# Side-chain replacements in a nanobody against an ABM domain-containing protein

A surface that mixes hydrophobic and charged side chains poses a double problem: a binder must cover the nonpolar patches without stranding polar groups that have given up their water. The ABM domain-containing protein from Erysipelotrichales presented such a site, with aromatic and aliphatic residues lying among acids and lysines. The binder was a 117-residue nanobody.

Target sequence: MYIVLVKNKVNQSKKTEYMRDSQLFAEEMKEVAGCKDTYVLTSADYEDVIVNVEVWESKYVYEQYDGHVFLKYKEKLKSNFISNTIETYTL

Starting nanobody: QVQLQESGGGLVQPGGSLRLSCAASGSTSSLEIMGWYRQAPGKQRELVAAISYRGATNYADSVKGRFTISRDNAKNTVYLQMNSLKPEDTAVYYCTAEDFKLLSDYWGQGTQVTVSS

Modelled complex:
């Protein structure tokens, strides 16, 4: 399995809106072929950090995905966050 | 660094067509999303169209059915075919490129499109 972790630093005043949009994004990602599961996590240590987790069948399947769900949500999510980092893991 | 160079802007009559091109150069190895924004005088910059490396597209409602975005990944070039142009399409059009792994946005200098009789 291939795990993609996107750590987002969000504008604190927009956190509720960001959480709502991020949850809708995560729900739609579960419908993507080869995306096995998704999670939206709030950081236990930092109030302004939200983590999106995607669990993929494989790195190859992840790399073949065309990104259409992200393109749908990009403008809403980008209006409410400051920066992000991406980490990837194998299981 | 990535440099974006737009071309194809100009003056056109209502109902006419233009094709914009934007070539990316430099460190282009991971340009996942390319697209176009526009800004009319006195207005905020708005998304016109975006395209992913593998061909997924998203359009502003105001241009759906009239504009078509495409890309040539071998040339690192994105295109915007603009048909049935209206005076409200008059704006500076900016090419953009983005990397999924890094939230890095690259912007061209813009090309003017003017739709007028």
């Amino acid at each position: 399995m291939y795990i993609v972790l996107v750590k987002n630093k969000v504008n604190q005043s927009k956190k509720t809106e960001y959480m709502r949009d991020s949850q809708l994004f995560a729900e739609e990602m579960k419908e993507v072929a080869g995306c096995k599961d998704t999670y939206v996590l709030t950081s236990a240590d930092y109030e302004d950090v939200i983590v999106n987790v995607e669990v993929w069948e494989s790195k190859y399947v992840y790399e073949q995905y065309d990104g259409h769900v992200f393109l749908k949500y990009k403008e809403k999510l980008k209006s409410n966050f400051i920066s992000n980092t991406i980490e990837t893991y194998t299981l | 660094q990535v440099q974006l160079q737009e071309s194809g802007g100009g003056l056109v009559q209502p109902g006419g067509s233009l094709r914009l091109s934007c070539a990316a150069s430099g460190s282009t190895s991971s340009l996942e999303i390319m697209g176009w924004y526009r800004q009319a005088p006195g207005k905020q910059r708005e998304l016109v169209a975006a395209i992913s490396y593998r061909g997924a597209t998203n359009y502003a409602d105001s241009v759906k059915g009239r504009f078509t975005i495409s890309r040539d990944n071998a040339k690192n070039t994105v295109y915007l075919q603009m048909n049935s142009l209206k005076p409200e399409d008059t704006a500076v059009y900016y090419c953009t490129a983005e990397d999924f792994k890094l939230l890095s946005d690259y912007w061209g200098q813009g090309t003017q499109v003017t739709v007028s009789s």

All complexes described here were modeled, and all binding outcomes were predicted from those models rather than measured. Numbering is sequential along each chain and follows no antibody scheme.

Initially, the binder's CDR2 loop lay along the target from Glu63 to Leu71, while CDR3 reached Phe70, Lys74, Lys78 and Asn84. Binder Ile33 in CDR1 rested on target Phe70, Leu71 and Lys74, and framework residues Tyr37 and Leu47 met target Glu75. Each candidate was made from, and compared with, the best design so far, called the working design.

## Candidate 1: F100L

Binder Phe100 in CDR3 packed against target Phe70. Its replacement with leucine was predicted to be neutral, and the working design stood. Leucine kept the contact, suggesting that it did not require an aromatic ring.

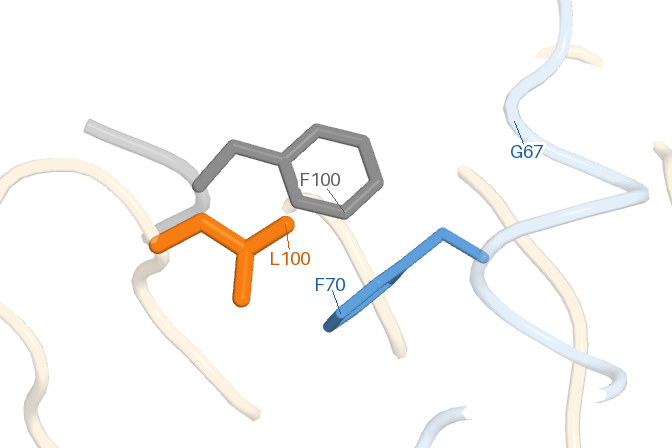
F100L near target Gly67 and Phe70, with the old side chain gray, the new one orange and target residues blue. In every panel, a dashed line is a polar contact in that particular model; a bond that most other predictions lack is treated as absent in the text.

## Candidate 2: T57W

Binder Thr57 in CDR2 only grazed target Leu71. Tryptophan made no appreciable difference in silico and was not kept. Although binder Leu103 picked up contacts with target Thr85 and Ile86, the large indole itself still only brushed Leu71, apparently finding little to cover.

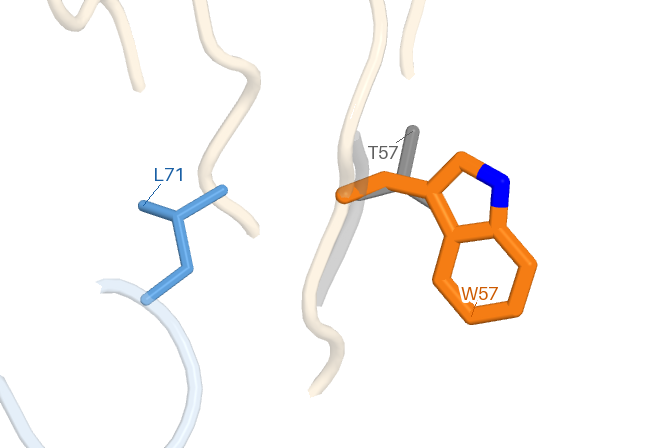
T57W beside target Leu71.

## Candidate 3: L102A

Binder Leu102 in CDR3 had no persistent target contact. Shortening it to alanine gave a predicted gain, and this became the working design. Alanine made no steady contact either. Binder Asn58 now packed against target Leu71, but it had also done so in the neutral first candidate, so the contacts left the gain unexplained.

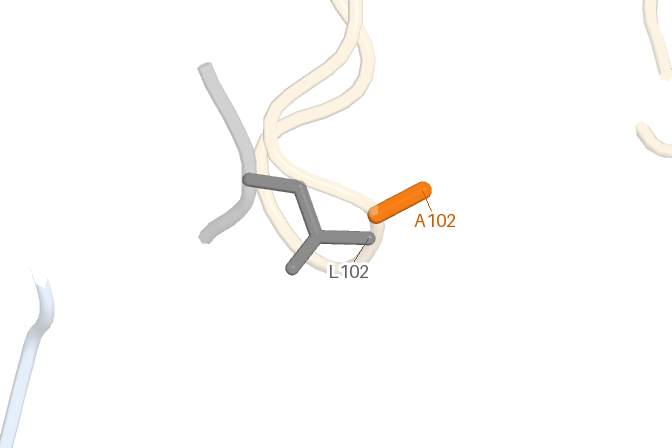
L102A, with the old binder laid onto the new pose and no target residue close enough to draw.

## Candidate 4: F100L and K101Y

In CDR3, Phe100 lay against target Phe70, while Lys101 had no stable partner. Replacing them with leucine and tyrosine produced a large predicted loss, and the pair was set aside. No reliable pose emerged. The earlier neutrality of F100L cast suspicion on the tyrosine or the combination, at least in this loop sequence.

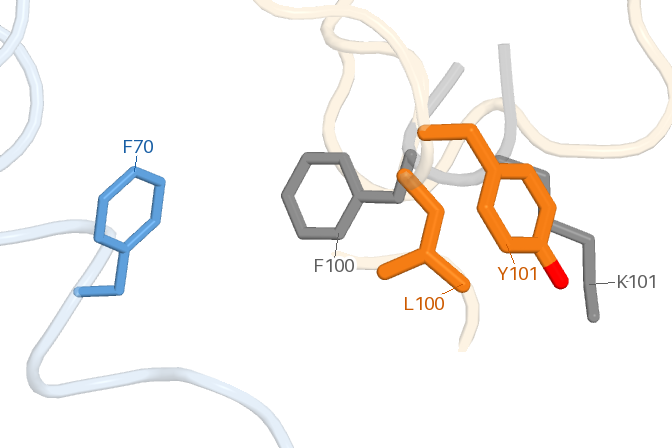
F100L and K101Y near target Phe70.

## Candidate 5: R54F and L103S

Binder Arg54 in CDR2 hydrogen-bonded to the backbone of target Glu63 and packed against Gln64 and Asp66. Leu103 in CDR3 skimmed target Asn84 and Thr85. The candidate underperformed severely in silico and was dropped. Its pose was uncertain. Phenylalanine could not supply arginine's side-chain hydrogen bond, but the serine may also have contributed.

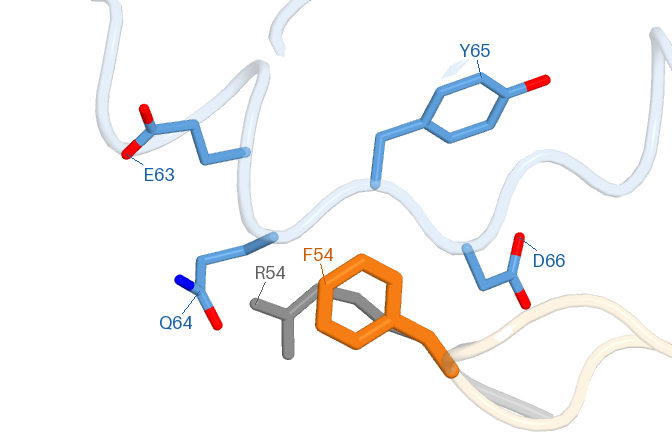
R54F near target Glu63, Gln64, Tyr65 and Asp66, with the variant laid onto the earlier pose.

## Candidate 6: R54Y, A56L, N58L and D105Y

In CDR2, Arg54 bonded to the target's Glu63 backbone, Ala56 rested on Asp66 and His68, and Asn58 bonded to the Leu71 backbone. Asp105 in CDR3 formed a salt bridge with target Lys78. The replacements were predicted to be strongly deleterious and were discarded. The model found no dependable pose. Lost polar contacts and added bulk were both plausible causes.

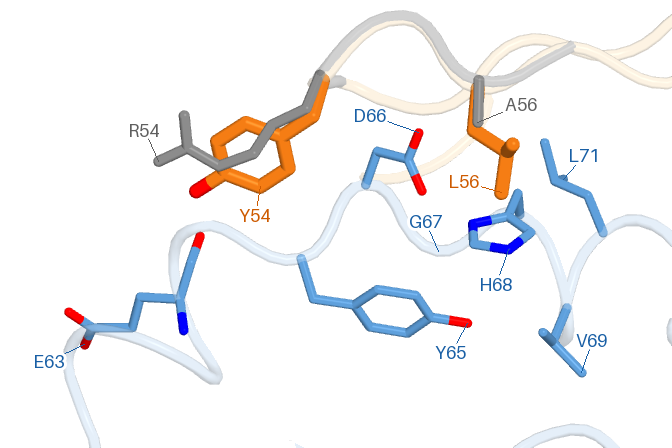
R54Y and A56L near target Glu63, Asp66, His68 and Leu71, with the variant laid onto the earlier pose.

## Candidate 7: E32N, D99P, F100L and K101Y

Of binder Glu32 in CDR1 and Asp99, Phe100 and Lys101 in CDR3, only Phe100 had a steady partner, target Phe70. This candidate outperformed the working design in silico and succeeded it.

Tyr101 settled among target Val4, Val6, Phe25, Glu54, Tyr62, Phe70 and Ile86, hydrogen-bonding to Glu54 and, through its backbone, to Asn84. Tyrosine suited such a pocket, offering a ring for the hydrophobic walls and a hydroxyl for the acid. Leu100 covered target Tyr65 and Phe70, and Leu103 reached target Phe81.

Binder Asn32 and Pro99 made no steady contacts, yet they alone distinguished this candidate from candidate 4. One or both evidently enabled the arrangement, perhaps because proline restrained the loop or because negative charge was removed.

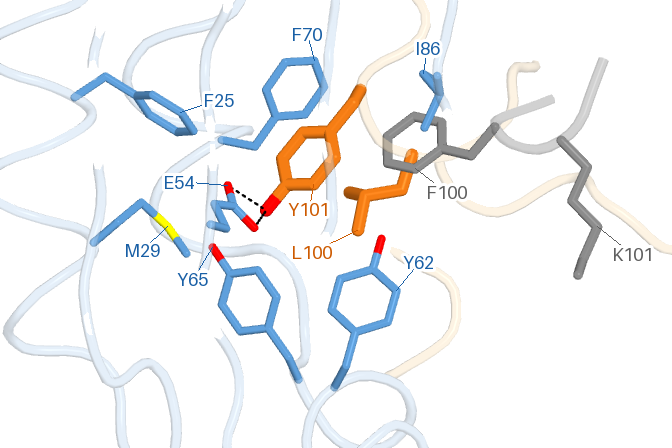
K101Y and F100L among target Phe25, Glu54, Tyr62, Tyr65 and Phe70, with the old binder laid onto the new pose.

## Candidate 8: I33F, A56H, Y101L and L103W

Binder Ile33 packed against target Phe70 and Leu71, and Ala56 against Asp66 and His68. Tyr101 occupied the pocket, while Leu103 touched target Phe70, Leu77 and Phe81. A large predicted loss followed, leaving the working design in place. No credible pose was obtained. The larger rings may have crowded the interface, and leucine lacked tyrosine's hydroxyl, but these effects could not be separated.

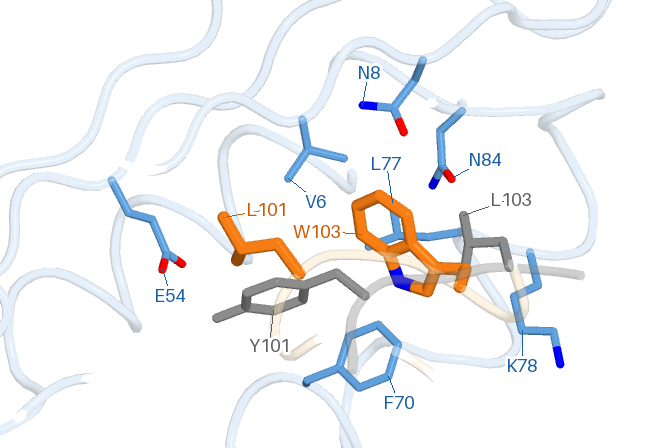
L103W and Y101L near target Val6, Glu54, Phe70, Leu77 and Asn84.

## Candidate 9: L100P

Binder Leu100 lay against target Tyr65 and Phe70. Proline here was predicted to be highly deleterious and was rejected. It merely brushed target Ile86, and neighboring Tyr101 lost its packing with target Val4, Val6 and Phe25. A second consecutive proline probably bent CDR3 in a way that unseated the tyrosine.

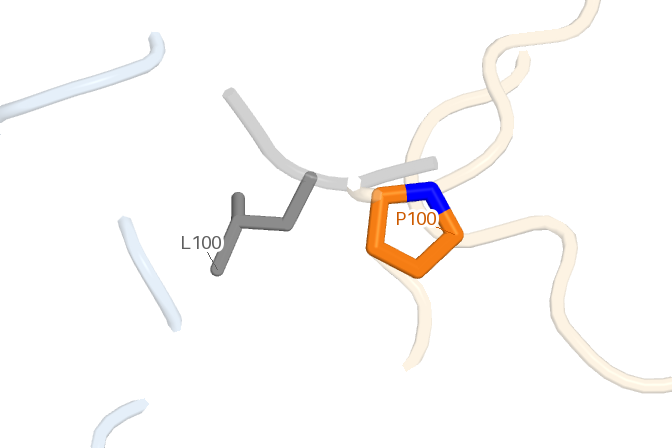
L100P, with the old binder laid onto the new pose and no target residue near enough to show.

## Candidate 10: R54N

Binder Arg54 now hydrogen-bonded to target Gln64 as well as the Glu63 backbone, and packed against Gln64 and Asp66. With asparagine, the candidate underperformed by a wide margin in silico, so arginine stayed. The complex could not be placed with confidence. Polarity alone seemed insufficient: arginine's reach and positive charge probably both suited this acidic stretch.

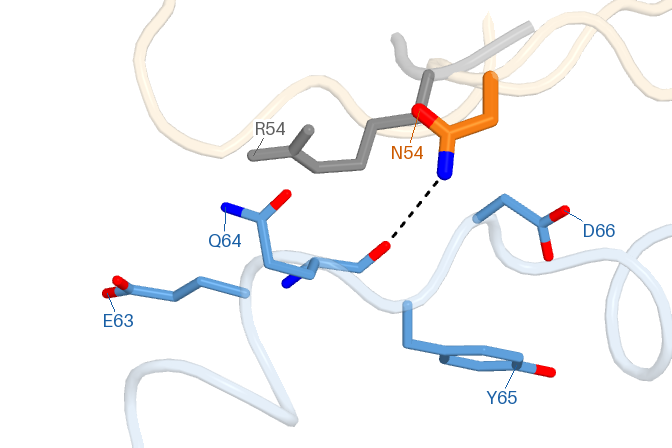
R54N near target Glu63, Gln64, Tyr65 and Asp66.

## Candidate 11: S52G

Binder Ser52 in CDR2 hydrogen-bonded to the backbone of target Asp66. Removing its side chain brought a large predicted loss, and serine was retained. Glycine made only glancing contact with target Asp66 and Leu71. The missing hydroxyl was the likely cause, possibly compounded by a looser loop.

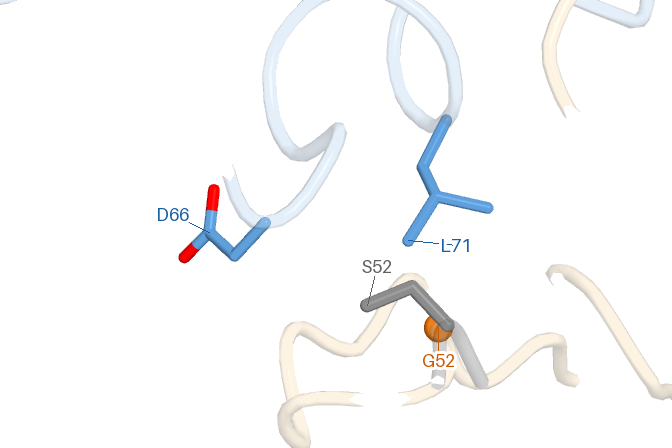
S52G near target Asp66 and Leu71.

## Candidate 12: A56T and T57W

Binder Ala56 sat against target Asp66 and His68, and Thr57 grazed Leu71. Together, the replacements were predicted to be strongly deleterious, and neither was adopted. Thr56 hydrogen-bonded to target Asp66 and packed against His68 and Leu71, while Trp57 remained peripheral. Because T57W had been neutral in an earlier background, the branched threonine was the likelier culprit, perhaps fitting poorly despite its new bond.

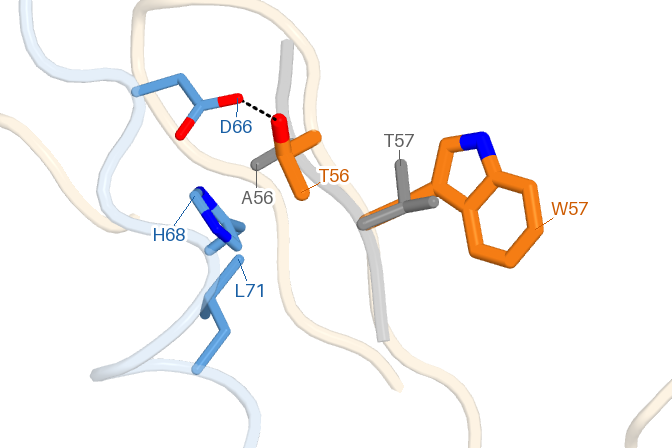
A56T and T57W near target Asp66, His68 and Leu71.

## Candidate 13: A56G

This replacement removed the binder methyl group that rested on target Asp66 and His68. The result was a predicted loss, and alanine remained. Glycine scarcely met target Asp66 and Leu71, although binder Arg54 added packing with target Tyr65. The methyl apparently filled a small space worth filling.

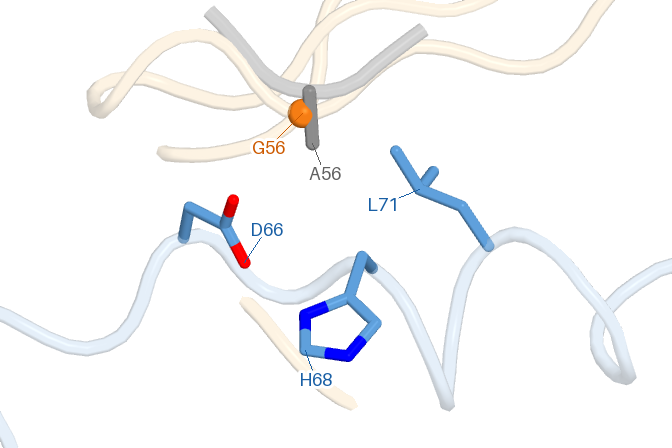
A56G near target Asp66, His68 and Leu71.

## Candidate 14: N58Y, E98L, Y101S and D105N

Binder Asn58 bonded to the target's Leu71 backbone, and Tyr101 filled the pocket. In CDR3, Glu98 formed a salt bridge with target Lys74, and Asp105 with Lys74 and Lys78. The candidate greatly underperformed in silico and was abandoned.

The pose shifted. Tyr58 lay on target Asp66 and His68, Leu98 on Phe70, Leu71 and Lys74, and Asn105 bonded to the Leu71 backbone. Ser101 hardly reached target Ile86, and binder Tyr37 and Leu47 left target Glu75. Emptying the pocket while removing both acids probably cost the binder its register.

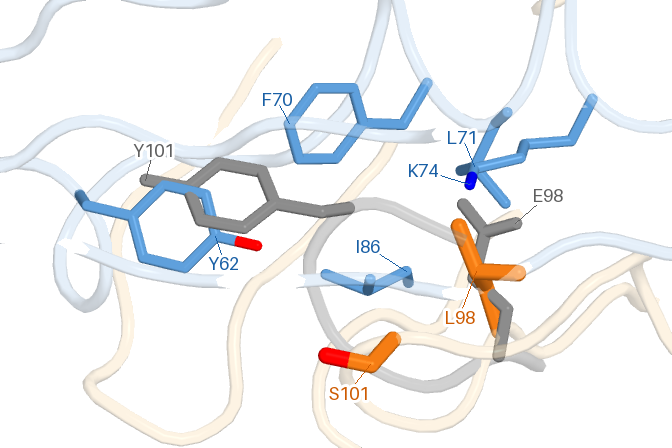
Y101S and E98L near target Tyr62, Phe70, Leu71, Lys74 and Ile86, with the old binder laid onto the new pose.

## Candidate 15: N58V and E98S

Binder Asn58 hydrogen-bonded to the backbone of target Leu71, and Glu98 paired with target Lys74. Valine and serine at these positions were predicted to be beneficial, and both entered the working design.

Val58 packed against Leu71, Ser98 hydrogen-bonded to Lys74, and binder Leu103 gained packing with target Asn84. Valine plausibly complemented the nonpolar leucine, while serine may have sufficed because Asp105 still supplied a countercharge. Neither replacement was tested alone.

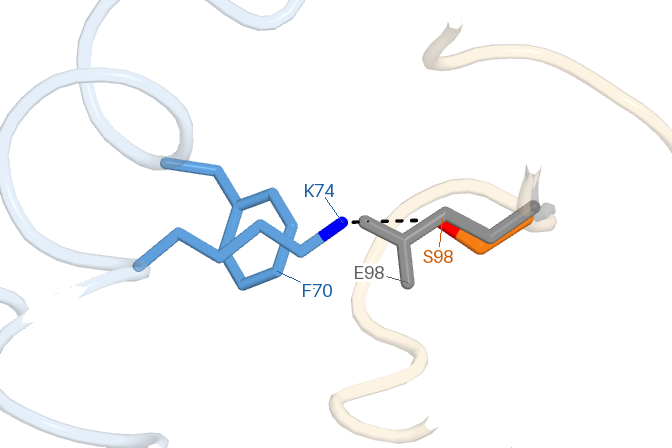
E98S beside target Phe70 and Lys74.

## Candidate 16: S52N

Binder Ser52 still bonded to the target's Asp66 backbone. Asparagine incurred a large predicted loss and was not carried forward. It packed against target Leu71 instead of making that bond. Binder Arg54 lost its Glu63 backbone bond and Gln64 packing, and Ala56 left Asp66, suggesting that the larger side chain pushed CDR2 away from the target.

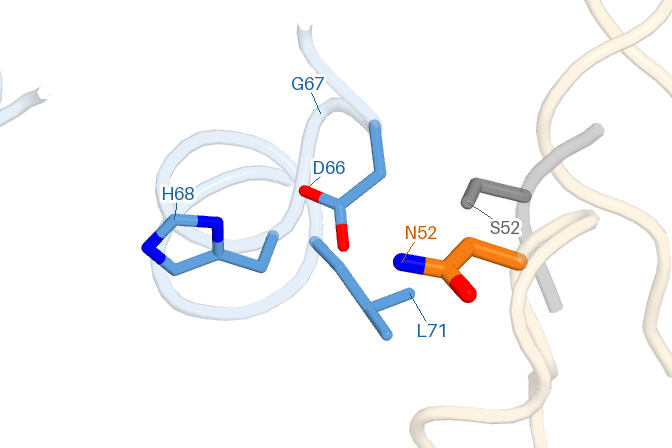
S52N near target Asp66, Gly67, His68 and Leu71.

## Candidate 17: R54E and Y101M

Binder Arg54 engaged target Glu63, Gln64 and Asp66, while Tyr101 lay in the pocket, bonded to target Glu54 and Asn84. The pair was predicted to be deleterious, and the working design was unchanged.

The binder's new glutamate retained only packing with target Asp66, a like charge. Met101 touched target Glu54, Tyr62, Tyr65 and Phe70 but lacked the hydrogen bonds and the contacts with Val4, Val6 and Phe25. Leu100 also left target Tyr65, and Leu103 left Asn84. Either replacement could have caused the loss, and the contacts did not explain why it was milder than that of R54N.

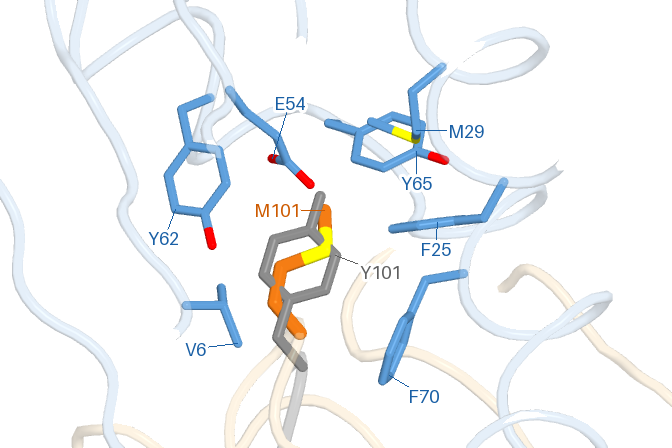
Y101M among target Val6, Phe25, Glu54, Tyr62, Tyr65 and Phe70.

## Candidate 18: S52D and D105G

Binder Ser52 bonded to the target's Asp66 backbone, and Asp105 bridged to Lys74 and Lys78. The predicted loss was large, and both replacements were rejected. No trustworthy pose was found. Aspartate may have been repelled by target Asp66, while glycine could form no salt bridge.

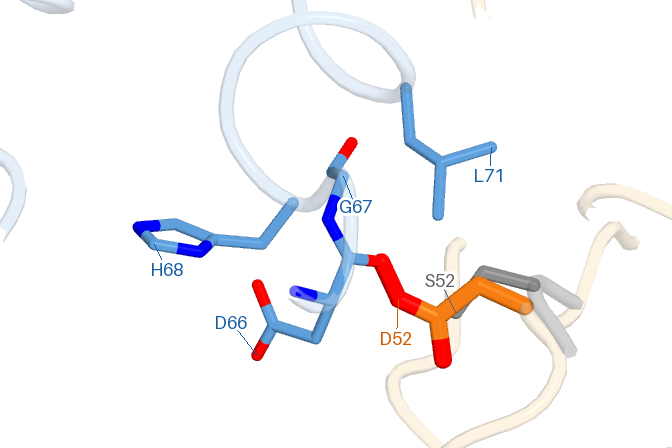
S52D near target Asp66, Gly67, His68 and Leu71.

## The resulting design

Candidate 15 was the best overall, carrying E32N, N58V, E98S, D99P, F100L, K101Y and L102A. It far outperformed the starting nanobody in silico, and its interface was modeled with confidence.

Final nanobody: QVQLQESGGGLVQPGGSLRLSCAASGSTSSLNIMGWYRQAPGKQRELVAAISYRGATVYADSVKGRFTISRDNAKNTVYLQMNSLKPEDTAVYYCTASPLYALSDYWGQGTQVTVSS

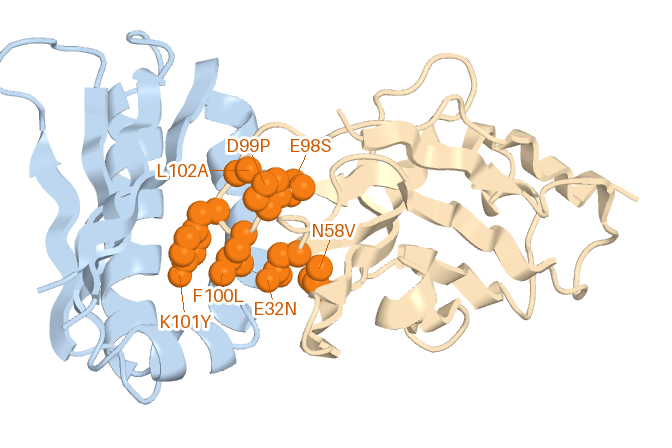
The final complex, with the target pale blue, the binder pale orange and side chains that differ from the start as orange spheres.

## What this target wants from a binder

The predictions favored tyrosine at binder position 101, filling the pocket around target Val6, Phe25, Tyr62 and Phe70 and bonding to Glu54. It paid off only alongside Asn32 and Pro99, in a loop already carrying Ala102. Leucines at 100 and 103, together with Ile33, surrounded target Phe70 with aliphatic side chains.

In CDR2, the models preferred a small hydroxyl at 52 for the target's Asp66 backbone, arginine at 54 for Glu63 and Gln64, and alanine at 56 against Asp66 and His68. Valine at 58 was favored jointly with serine at 98. Binder Asp105 and Tyr37 provided polar partners for target Lys74, Glu75 and Lys78, with Leu47 packing on Glu75, though none of these binder residues was varied alone.

The clearest replacements to avoid, by these predictions, were proline at 100, glycine or asparagine at 52, asparagine at 54 and glycine at 56. Enlarging position 56, giving up Tyr101 or removing Asp105 also accompanied predicted losses, but only in combination with other replacements.